Q: The target is an IclR family transcriptional regulator: MSDGPSSMVDRVVLILGVFERSGGRLTLGQISSRSGLPRTSVHRILQQLVSARWLQRSDNEYTLGLRMFEIGSLVVRRTRISDVARPFMQELCATTGQVVHLALLDERDVVYLEKIGGAFASTLPSRVGGRLPAHCTGVGKVLLAYSPRAVVDRYLEGGLCPRTRTSIGSADALEAAMVRIRNCGYSTESGEASPGVACVAAPILEFDSAVAAISVCGPQERIRVDELKYRVMWTAAEISRRLTATAHPLPA

The starting minibinder is: MKLSEVKEIKDAVEEIFFSLARAVASGRPGSSAESVESARELADELLELLDLLDRLEEELERLERRRR

This is the structural model for those sequences.
Amino acid sequence: MSDGPSSMVDRVVLILGVFERSGGRLTLGQISSRSGLPRTSVHRILQQLVSARWLQRSDNEYTLGLRMFEIGSLVVRRTRISDVARPFMQELCATTGQVVHLALLDERDVVYLEKIGGAFASTLPSRVGGRLPAHCTGVGKVLLAYSPRAVVDRYLEGGLCPRTRTSIGSADALEAAMVRIRNCGYSTESGEASPGVACVAAPILEFDSAVAAISVCGPQERIRVDELKYRVMWTAAEISRRLTATAHPLPA
Amino acid sequence: MKLSEVKEIKDAVEEIFFSLARAVASGRPGSSAESVESARELADELLELLDLLDRLEEELERLERRRR
């Protein structure tokens, strides 16, 4: 019988994964139960993580420490994309009145870098730093459509678990969606990530490869694809142009 | 003007818009700010034209339903 994770690093990763999934403040018991690790092992690791300021303890509860933010802030490329995109996203949000996302592809998920919107934003499952399966999202489908073939092949090998009844669930359906997206330059999804929600997304490109995607999301009855596709595609194009321009040294 | 002709014009204007967006997205480093601003102005004009064509299409559809 396997004894579970064999290294201290593996055990730390499991514990941090509990915070990633659960968020907020957690007790020793909750962390032990959700990580599958014995209480004594978890307690020792938590003491070390608090000492290193990776976690913070208040009373009998633990939260992520500021050290995690300090290290995460060194992800320069993701910060740069967000900084370039943010003014365009704000304009798109103001123009459309809907929630605007910026996301990138990591492994099998989109990771949200920015989320701008009003009251409806709080009802969406997305959050900055959060992940959703790529094949179930507008941003994910456009990122896959503009990814190298090897990336797509590896993604398909991992299977396509649907989140909703309308999520893509087969390789053939995803291939067909990617062909349509490459032909028209944008993706749509309606109810695939969350019932009642629709999105229009377009790729942000560097040298013909998608490095991120931008989307407009809202209630299905408010997302008029025929109008929004132009705005979303244009915004993506402007971000792509600006991102490339700021990446190169200016001539003297 | 016939409804089919309006639809054909809309398709052509839309393709011009998509081509412009692709050109902006793939612009070489060092492209002047003036050329990007001109492209943005053209995009705005194309969107206004598409909106007008949408309204014209709606009117022609309404008129064709009444003719029977």
């Amino acid at each position: 019988m396997s004894d579970g994770p064999s290294s201290m690093v593996d055990r730390v990763v499991l514990i941090l994964g509990v915070f990633e999934r659960s968020g907020g403040r957690l007790t020793l018991g909750q962390i032990s139960s959700r990580s599958g690790l014995p209480r004594t092992s978890v307690h020792r690791i938590l003491q070390q993580l608090v000492s290193a300021r990776w976690l913070q303890r208040s009373d009998n509860e633990y939260t992520l420490g500021l050290r995690m933010f300090e290290i995460g802030s060194l992800v320069v490329r993701r910060t740069r994309i967000s900084d370039v995109a943010r003014p365009f996203m704000q304009e798109l949000c103001a123009t459309t009145g809907q929630v605007v996302h910026l996301a990138l592809l990591d492994e099998r998920d989109v990771v949200y870098l920015e989320k701008i919107g009003g009251a409806f934003a709080s009802t969406l499952p997305s959050r900055v730093g959060g992940r959703l399966p790529a094949h179930c999202t507008g941003v994910g489908k456009v990122l896959l459509a503009y990814s190298p073939r090897a990336v797509v092949d590896r993604y398909l090998e991992g299977g396509l678990c649907p989140r909703t009844r309308t999520s893509i669930g087969s390789a053939d359906a995803l291939e067909a969606a990617m062909v349509r997206i490459r032909n028209c330059g944008y993706s749509t999804e309606s109810g695939e990530a969350s019932p009642g929600v629709a999105c229009v997304a377009a790729p942000i490109l560097e040298f013909d490869s998608a490095v991120a995607a931008i989307s407009v999301c809202g209630p299905q009855e408010r997302i008029r694809v025929d109008e929004l596709k132009y705005r979303v595609m244009w915004t993506a194009a402007e971000i792509s142009r600006r991102l490339t321009a700021t990446a190169h040294p200016l001539p003297a | 003007m016939k409804l089919s002709e309006v639809k054909e014009i809309k398709d052509a204007v839309e393709e011009i818009f998509f081509s412009l967006a692709r050109a902006v997205a793939s612009g070489r480093p060092g492209s002047s700010a003036e050329s990007v601003e001109s492209a943005r102005e053209l995009a705005d004009e194309l969107l206004e034209l598409l909106d007008l064509l949408d309204r014209l299409e709606e009117e022609l559809e309404r008129l064709e339903r009444r003719r029977r």

A: All structures and binding changes here are computed predictions, not measurements.

Q: The first candidate puts phenylalanine in place of the binder's Val24 and isoleucine in place of its Val36. Both valines touch the target's Arg241, and Val24 also meets its Trp234 and Ala237. What happens?

A: Predicted binding is improved, and both edits carry forward. Phe24 keeps those contacts and reaches the target's Glu238, while Ile36 stays against Arg241. The larger ring probably covers this patch more fully, though this candidate cannot separate the edits.

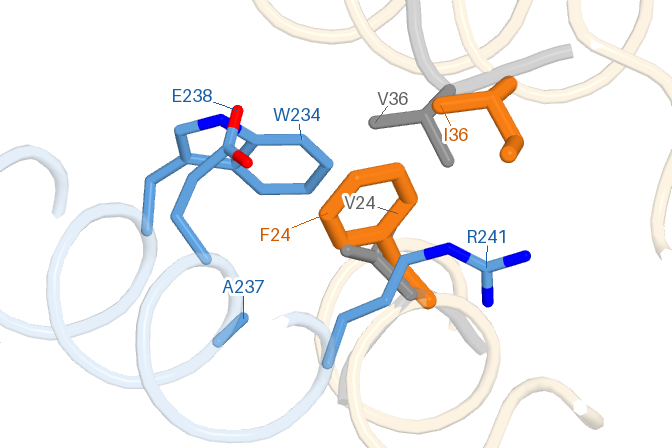
Phenylalanine in place of Val24 and isoleucine in place of Val36, old side chains gray and new ones orange, with target Trp234, Ala237, Glu238 and Arg241 in blue. Dashes in these pictures mark polar contacts in a single prediction; the description keeps to bonds found in a majority of the models.

Q: What about isoleucine in place of Leu47, which lies in the binder's second helix against the target's Tyr230?

A: It is expected to help, and joins the best design so far. Ile47 touches the target's Arg231 as well as Tyr230, so its branching may fit better. Backbone hydrogen bonds also appear between the binder's loop and the target's Arg241.

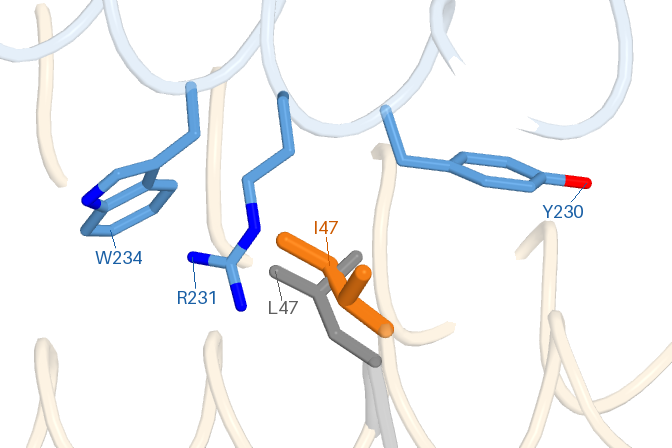
Isoleucine in place of Leu47, with target Tyr230, Arg231 and Trp234.

Q: And proline in place of Glu14, with glutamate in place of Asp44? On the target, Glu14 forms a salt bridge with Lys229 and a hydrogen bond with Tyr230, while Asp44 pairs with Arg231.

A: This is a poorer predicted binder. Glu44 keeps its salt bridge, but Pro14 merely rests against Tyr230. The lost polar contacts and proline's tendency to disrupt helices are plausible causes.

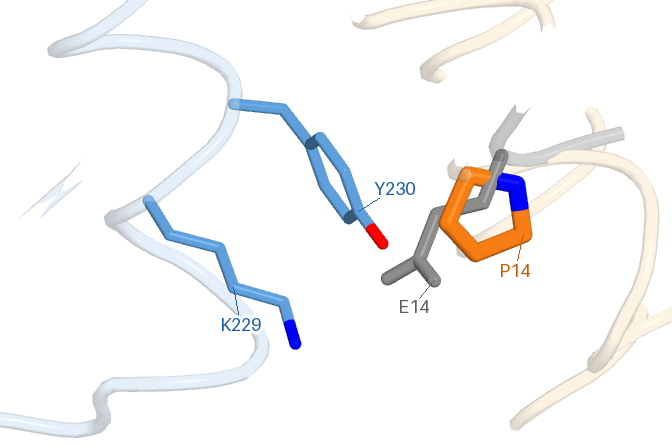
Proline in place of Glu14, with target Lys229 and Tyr230.

Q: The binder's loop residue Arg28 has a backbone hydrogen bond to the target's Arg241. How does methionine in place of Arg28 fare?

A: Predicted binding is about the same, so the edit is not kept. Met28 makes no lasting contact, and neighbouring backbone bonds to Arg241 disappear, suggesting they contribute little.

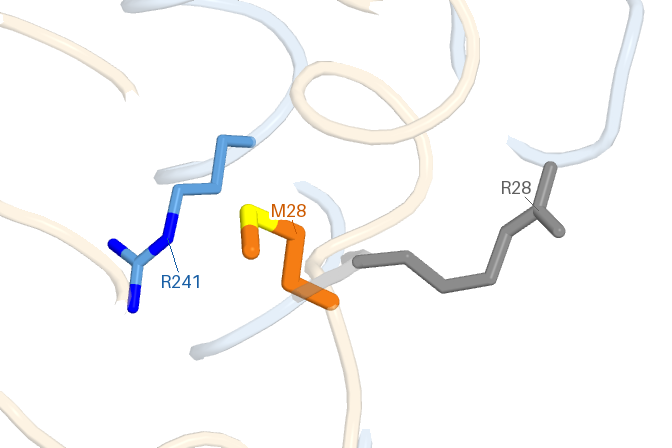
Methionine in place of Arg28, with target Arg241.

Q: What of tyrosine in place of Phe17, whose ring extends from the first helix to the target's Tyr230, Met233 and Trp234?

A: It is expected to reduce affinity. Tyr17 hydrogen-bonds to the backbone of Tyr230 and Trp234 but loses Met233. Burying a hydroxyl in this hydrophobic patch may cost more than those bonds repay.

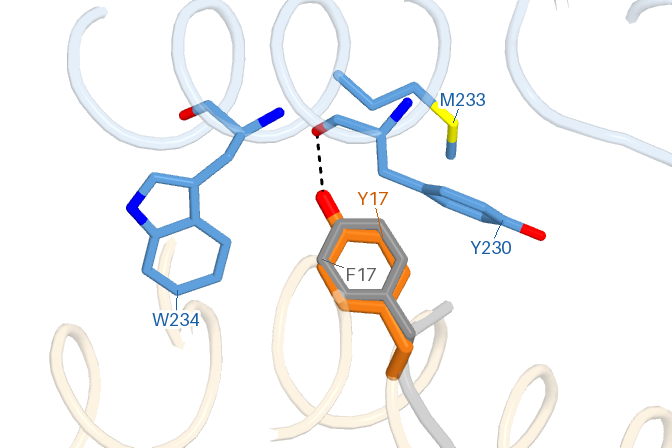
Tyrosine in place of Phe17, with target Tyr230, Met233 and Trp234.

Q: How about tyrosine in place of Phe18 and valine in place of Ile36? The old residues touch the target's Met233 and Arg241, respectively.

A: Predicted binding hardly moves, and neither edit is kept. Tyr18 still meets Met233, while Val36 only grazes Arg241. Both positions seem to allow some variation.

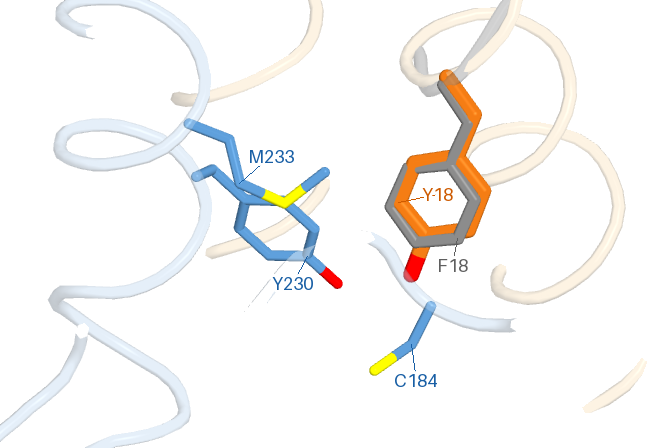
Tyrosine in place of Phe18, with target Cys184, Tyr230 and Met233.

Q: Next is aspartate in place of Phe24, with asparagine in place of Arg40. Phe24 covers the target's Trp234, Ala237, Glu238 and Arg241, and Arg40 forms a salt bridge with Glu238. What follows?

A: The pair is expected to hurt greatly. Asp24 touches Trp234 and pairs with Arg241, but sits near the similarly charged Glu238. Asn40 hydrogen-bonds to Trp234 and Glu238. These gains probably cannot replace the ring's packing and the arginine's salt bridge.

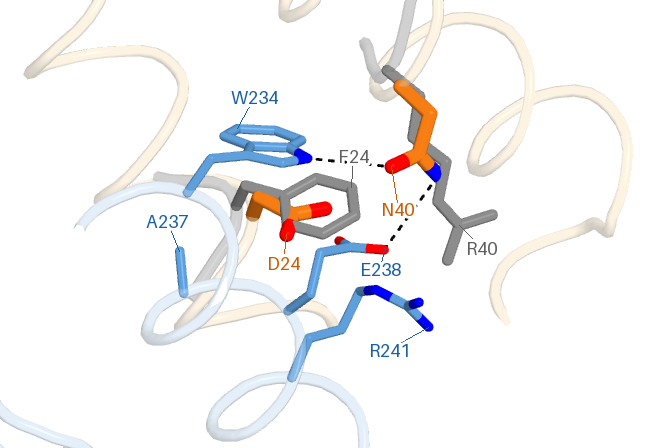
Aspartate in place of Phe24 and asparagine in place of Arg40, with target Trp234, Ala237, Glu238 and Arg241.

Q: And serine in place of Asp11, with glycine in place of Pro29? Asp11 has no stable target contact, and Pro29 has a backbone hydrogen bond to the target's Arg241.

A: Predicted binding is essentially unchanged, so the best design so far stands. Neither new residue holds onto the target, again suggesting that the loop's bonds are dispensable.

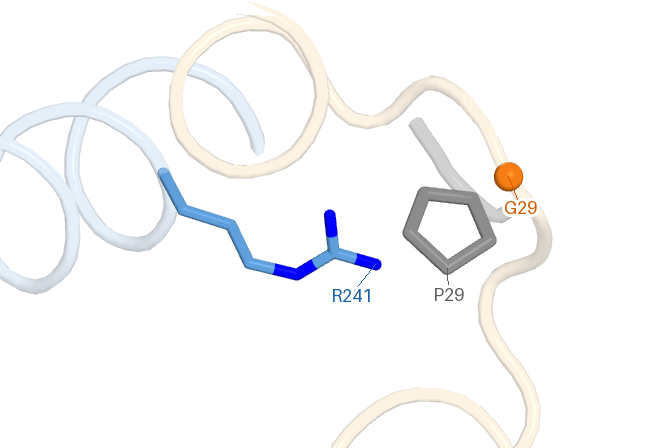
Glycine in place of Pro29, with target Arg241.

Q: What comes of proline in place of Ala39, which brushes the target's Trp234, and serine in place of Asp44, the partner of the target's Arg231?

A: Little change in affinity is expected, and neither edit carries forward. Pro39 still just brushes Trp234. Ser44 loses the salt bridge, but the binder's Asp51 picks up Arg231, which may compensate.

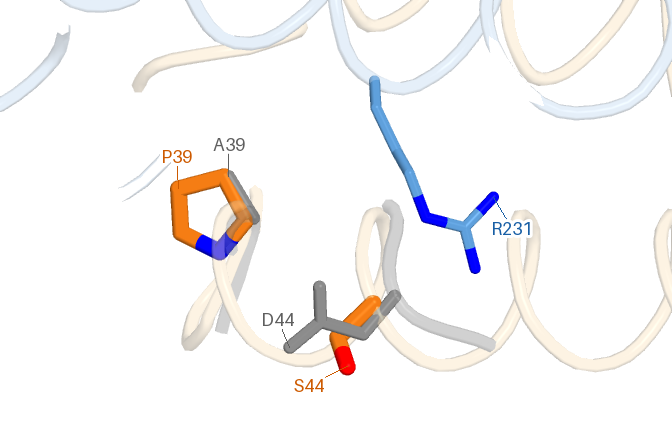
Proline in place of Ala39 and serine in place of Asp44, with target Arg231.

Q: What about glutamine in place of Arg28, with its backbone bond to the target's Arg241?

A: Predicted binding stays level, and Arg28 remains. Gln28 makes the same bond, as suits a contact that needs no particular side chain.

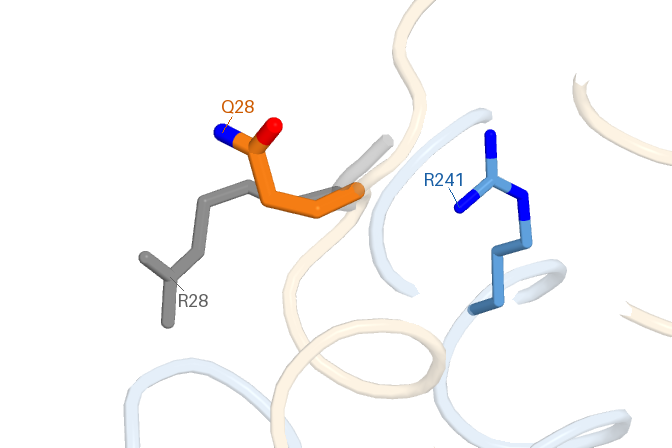
Glutamine in place of Arg28, with target Arg241.

Q: How does asparagine in place of Phe18 fare alongside valine in place of Phe24? Phe18 rests on the target's Met233, and Phe24 spans its patch from Trp234 to Arg241.

A: Predicted binding is reduced. Asn18 scarcely reaches Met233, Val24 keeps only Trp234 and Arg241, and the binder's Glu14 loses its salt bridge. Thinner packing is a likely cause, though each edit's share is unclear.

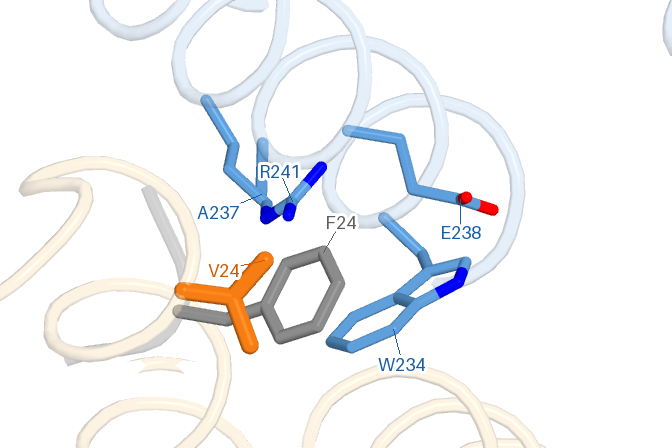
Valine in place of Phe24, with target Trp234, Ala237, Glu238 and Arg241.

Q: And valine in place of Phe24 alone, on that same patch?

A: It is expected to hurt. Val24 touches the target's Trp234, Ala237 and Arg241 but misses Glu238, and the binder's Phe17 and Ala21 lose contacts too. This isolates position 24 and supports a role for the ring in the first candidate's gain.

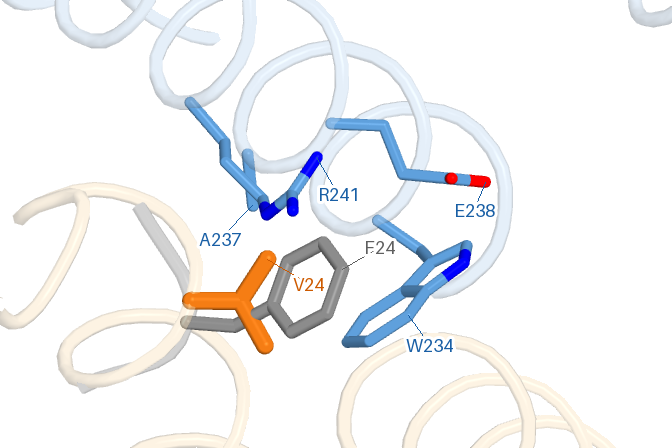
Valine in place of Phe24, beside target Trp234, Ala237, Glu238 and Arg241.

Q: What about asparagine in place of Phe24 on that patch, plus isoleucine in place of Leu50, which leans on the target's Tyr230?

A: That makes a far poorer predicted binder. Ile50 keeps Tyr230, but Asn24 touches only the target's Trp234. A small polar side chain probably leaves too much of the patch uncovered.

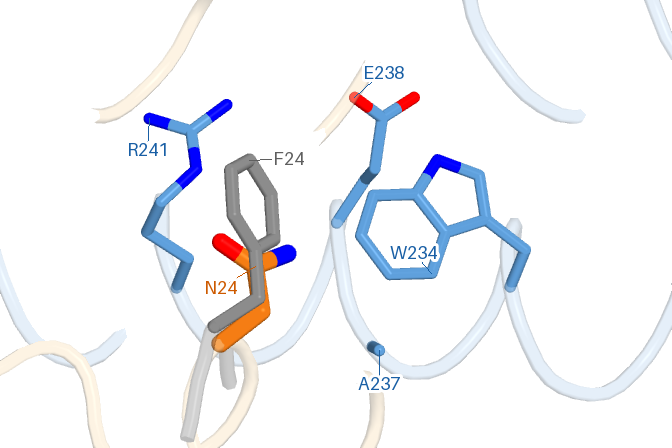
Asparagine in place of Phe24, with target Trp234, Ala237, Glu238 and Arg241.

Q: At the same two contact sites, what do glutamate in place of Phe24 and tyrosine in place of Leu50 do?

A: Predicted binding is sharply reduced. Glu24 reaches the target's Trp234, Ala237 and Arg241, and Tyr50 stays on its Tyr230. An acid may be unwelcome near the target's Glu238, though the bulkier Tyr50 could also contribute.

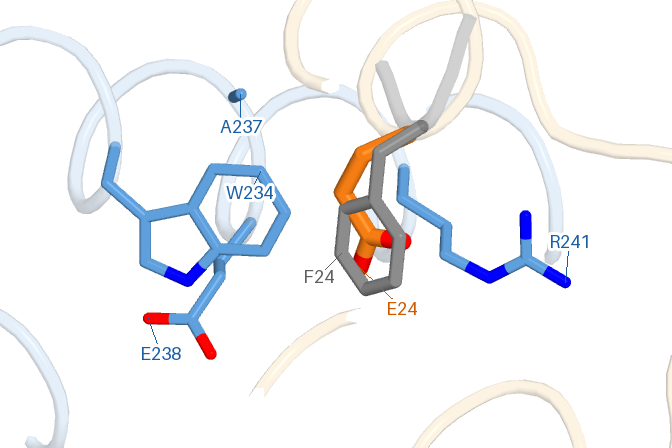
Glutamate in place of Phe24, with target Trp234, Ala237, Glu238 and Arg241.

Q: And alanine in place of Leu20, with arginine in place of Phe24? Both old residues lie against the target's Trp234.

A: These are expected to reduce affinity greatly. Ala20 hardly reaches Trp234. Arg24 spans the ring's patch and forms a salt bridge with the target's Glu238, but brings positive charge near its Arg241. Repulsion and lost hydrophobic contact may outweigh the bridge.

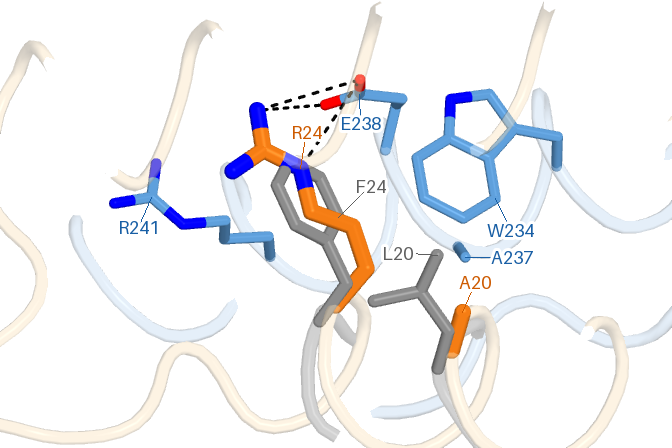
Arginine in place of Phe24 and alanine in place of Leu20, with target Trp234, Ala237, Glu238 and Arg241.

Q: What of valine in place of Phe17 and leucine in place of Phe24, where both rings meet the target's Trp234 and its neighbours?

A: This candidate is a much poorer predicted binder. Its placement on the target is too uncertain for contacts to explain the result. Possibly hydrophobicity is not enough without the rings' size and shape.

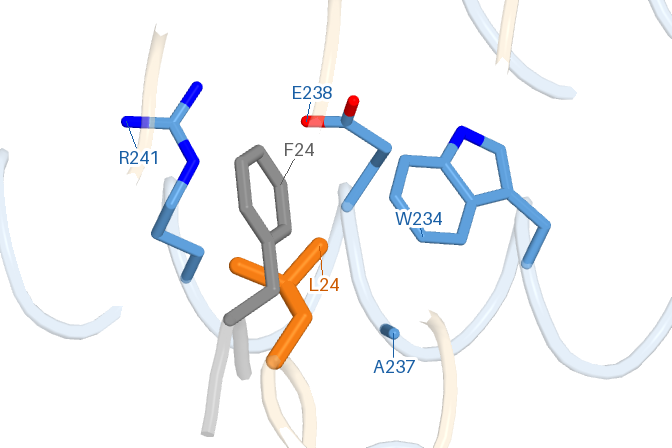
Leucine in place of Phe24, with target Trp234, Ala237, Glu238 and Arg241.

Q: How about tyrosine in place of Ala43, which sits against the target's Trp234, and asparagine in place of Arg55, which skims the target's Glu227?

A: Together they are expected to hurt. Tyr43 touches Trp234, but the binder's Phe17 no longer does, and Asn55 has no lasting contact. The large tyrosine may crowd Phe17 aside.

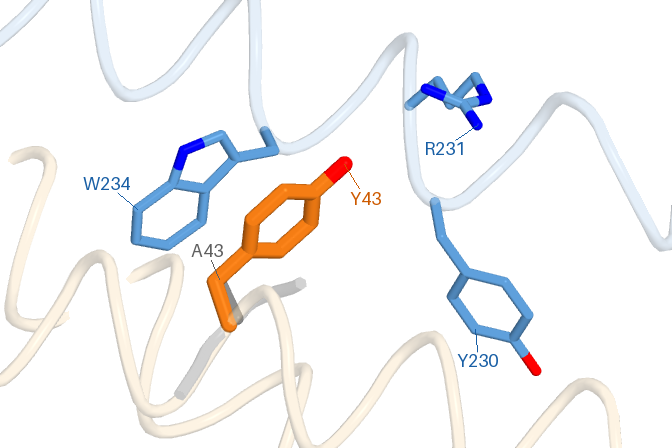
Tyrosine in place of Ala43, with target Tyr230, Arg231 and Trp234.

Q: And isoleucine in place of Phe18, with asparagine in place of Asp54? Phe18 touches the target's Met233, and Asp54 lies near the target's Asp226.

A: The pair is expected to enhance affinity, and both edits are kept. Ile18 lies against the target's Cys184, while Asn54 hydrogen-bonds to the backbone of Asp226. The binder's Arg22, Ser31 and Asp51 gain polar contacts with the target's Arg182, Arg241 and Arg231, respectively. Relief of charge repulsion and a better fit are both plausible, and neither edit can take sole credit.

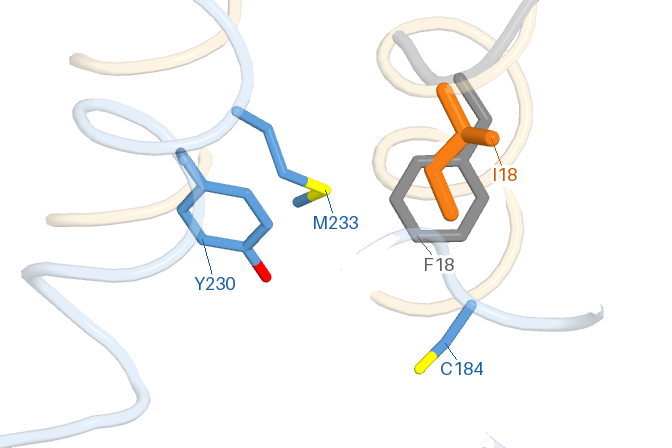
Isoleucine in place of Phe18, with target Cys184, Tyr230 and Met233.

Q: Which design is best overall?

A: The one carrying Ile18, Phe24, Ile36, Ile47 and Asn54. It is a far better predicted binder than the start, with a confidently modelled interface. Its sequence is: MKLSEVKEIKDAVEEIFISLARAFASGRPGSSAESIESARELADELIELLDLLNRLEEELERLERRRR

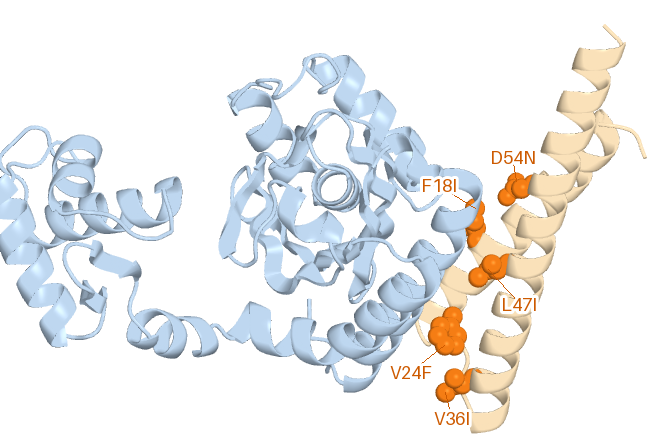
The whole final complex, with the target pale blue, the binder pale orange and side chains that differ from the start as orange spheres.

Q: What does this target want from a binder?

A: The predictions favor hydrophobic coverage of the target helix bearing Tyr230, Met233, Trp234 and Ala237. On the binder, that means phenylalanine at 17 and 24, supported by Leu20, Ala21, Ile47, Leu50 and probably a small residue at 43. Around this core, they favor complementary charges: the binder's Glu14, Arg40 and Asp51 face the target's Lys229, Glu238 and Arg231. Ile18 and a neutral Asn54 are favored as a pair, while loop positions 28 and 29 appear tolerant.

They argue against valine at 24 and a hydroxyl on the ring at 17. Every candidate with a polar or charged residue at 24 is a far poorer predicted binder, although each carries another edit. Also on the evidence of paired edits, proline at 14, bulk at 43 and an acid facing the target's Asp226 look best avoided.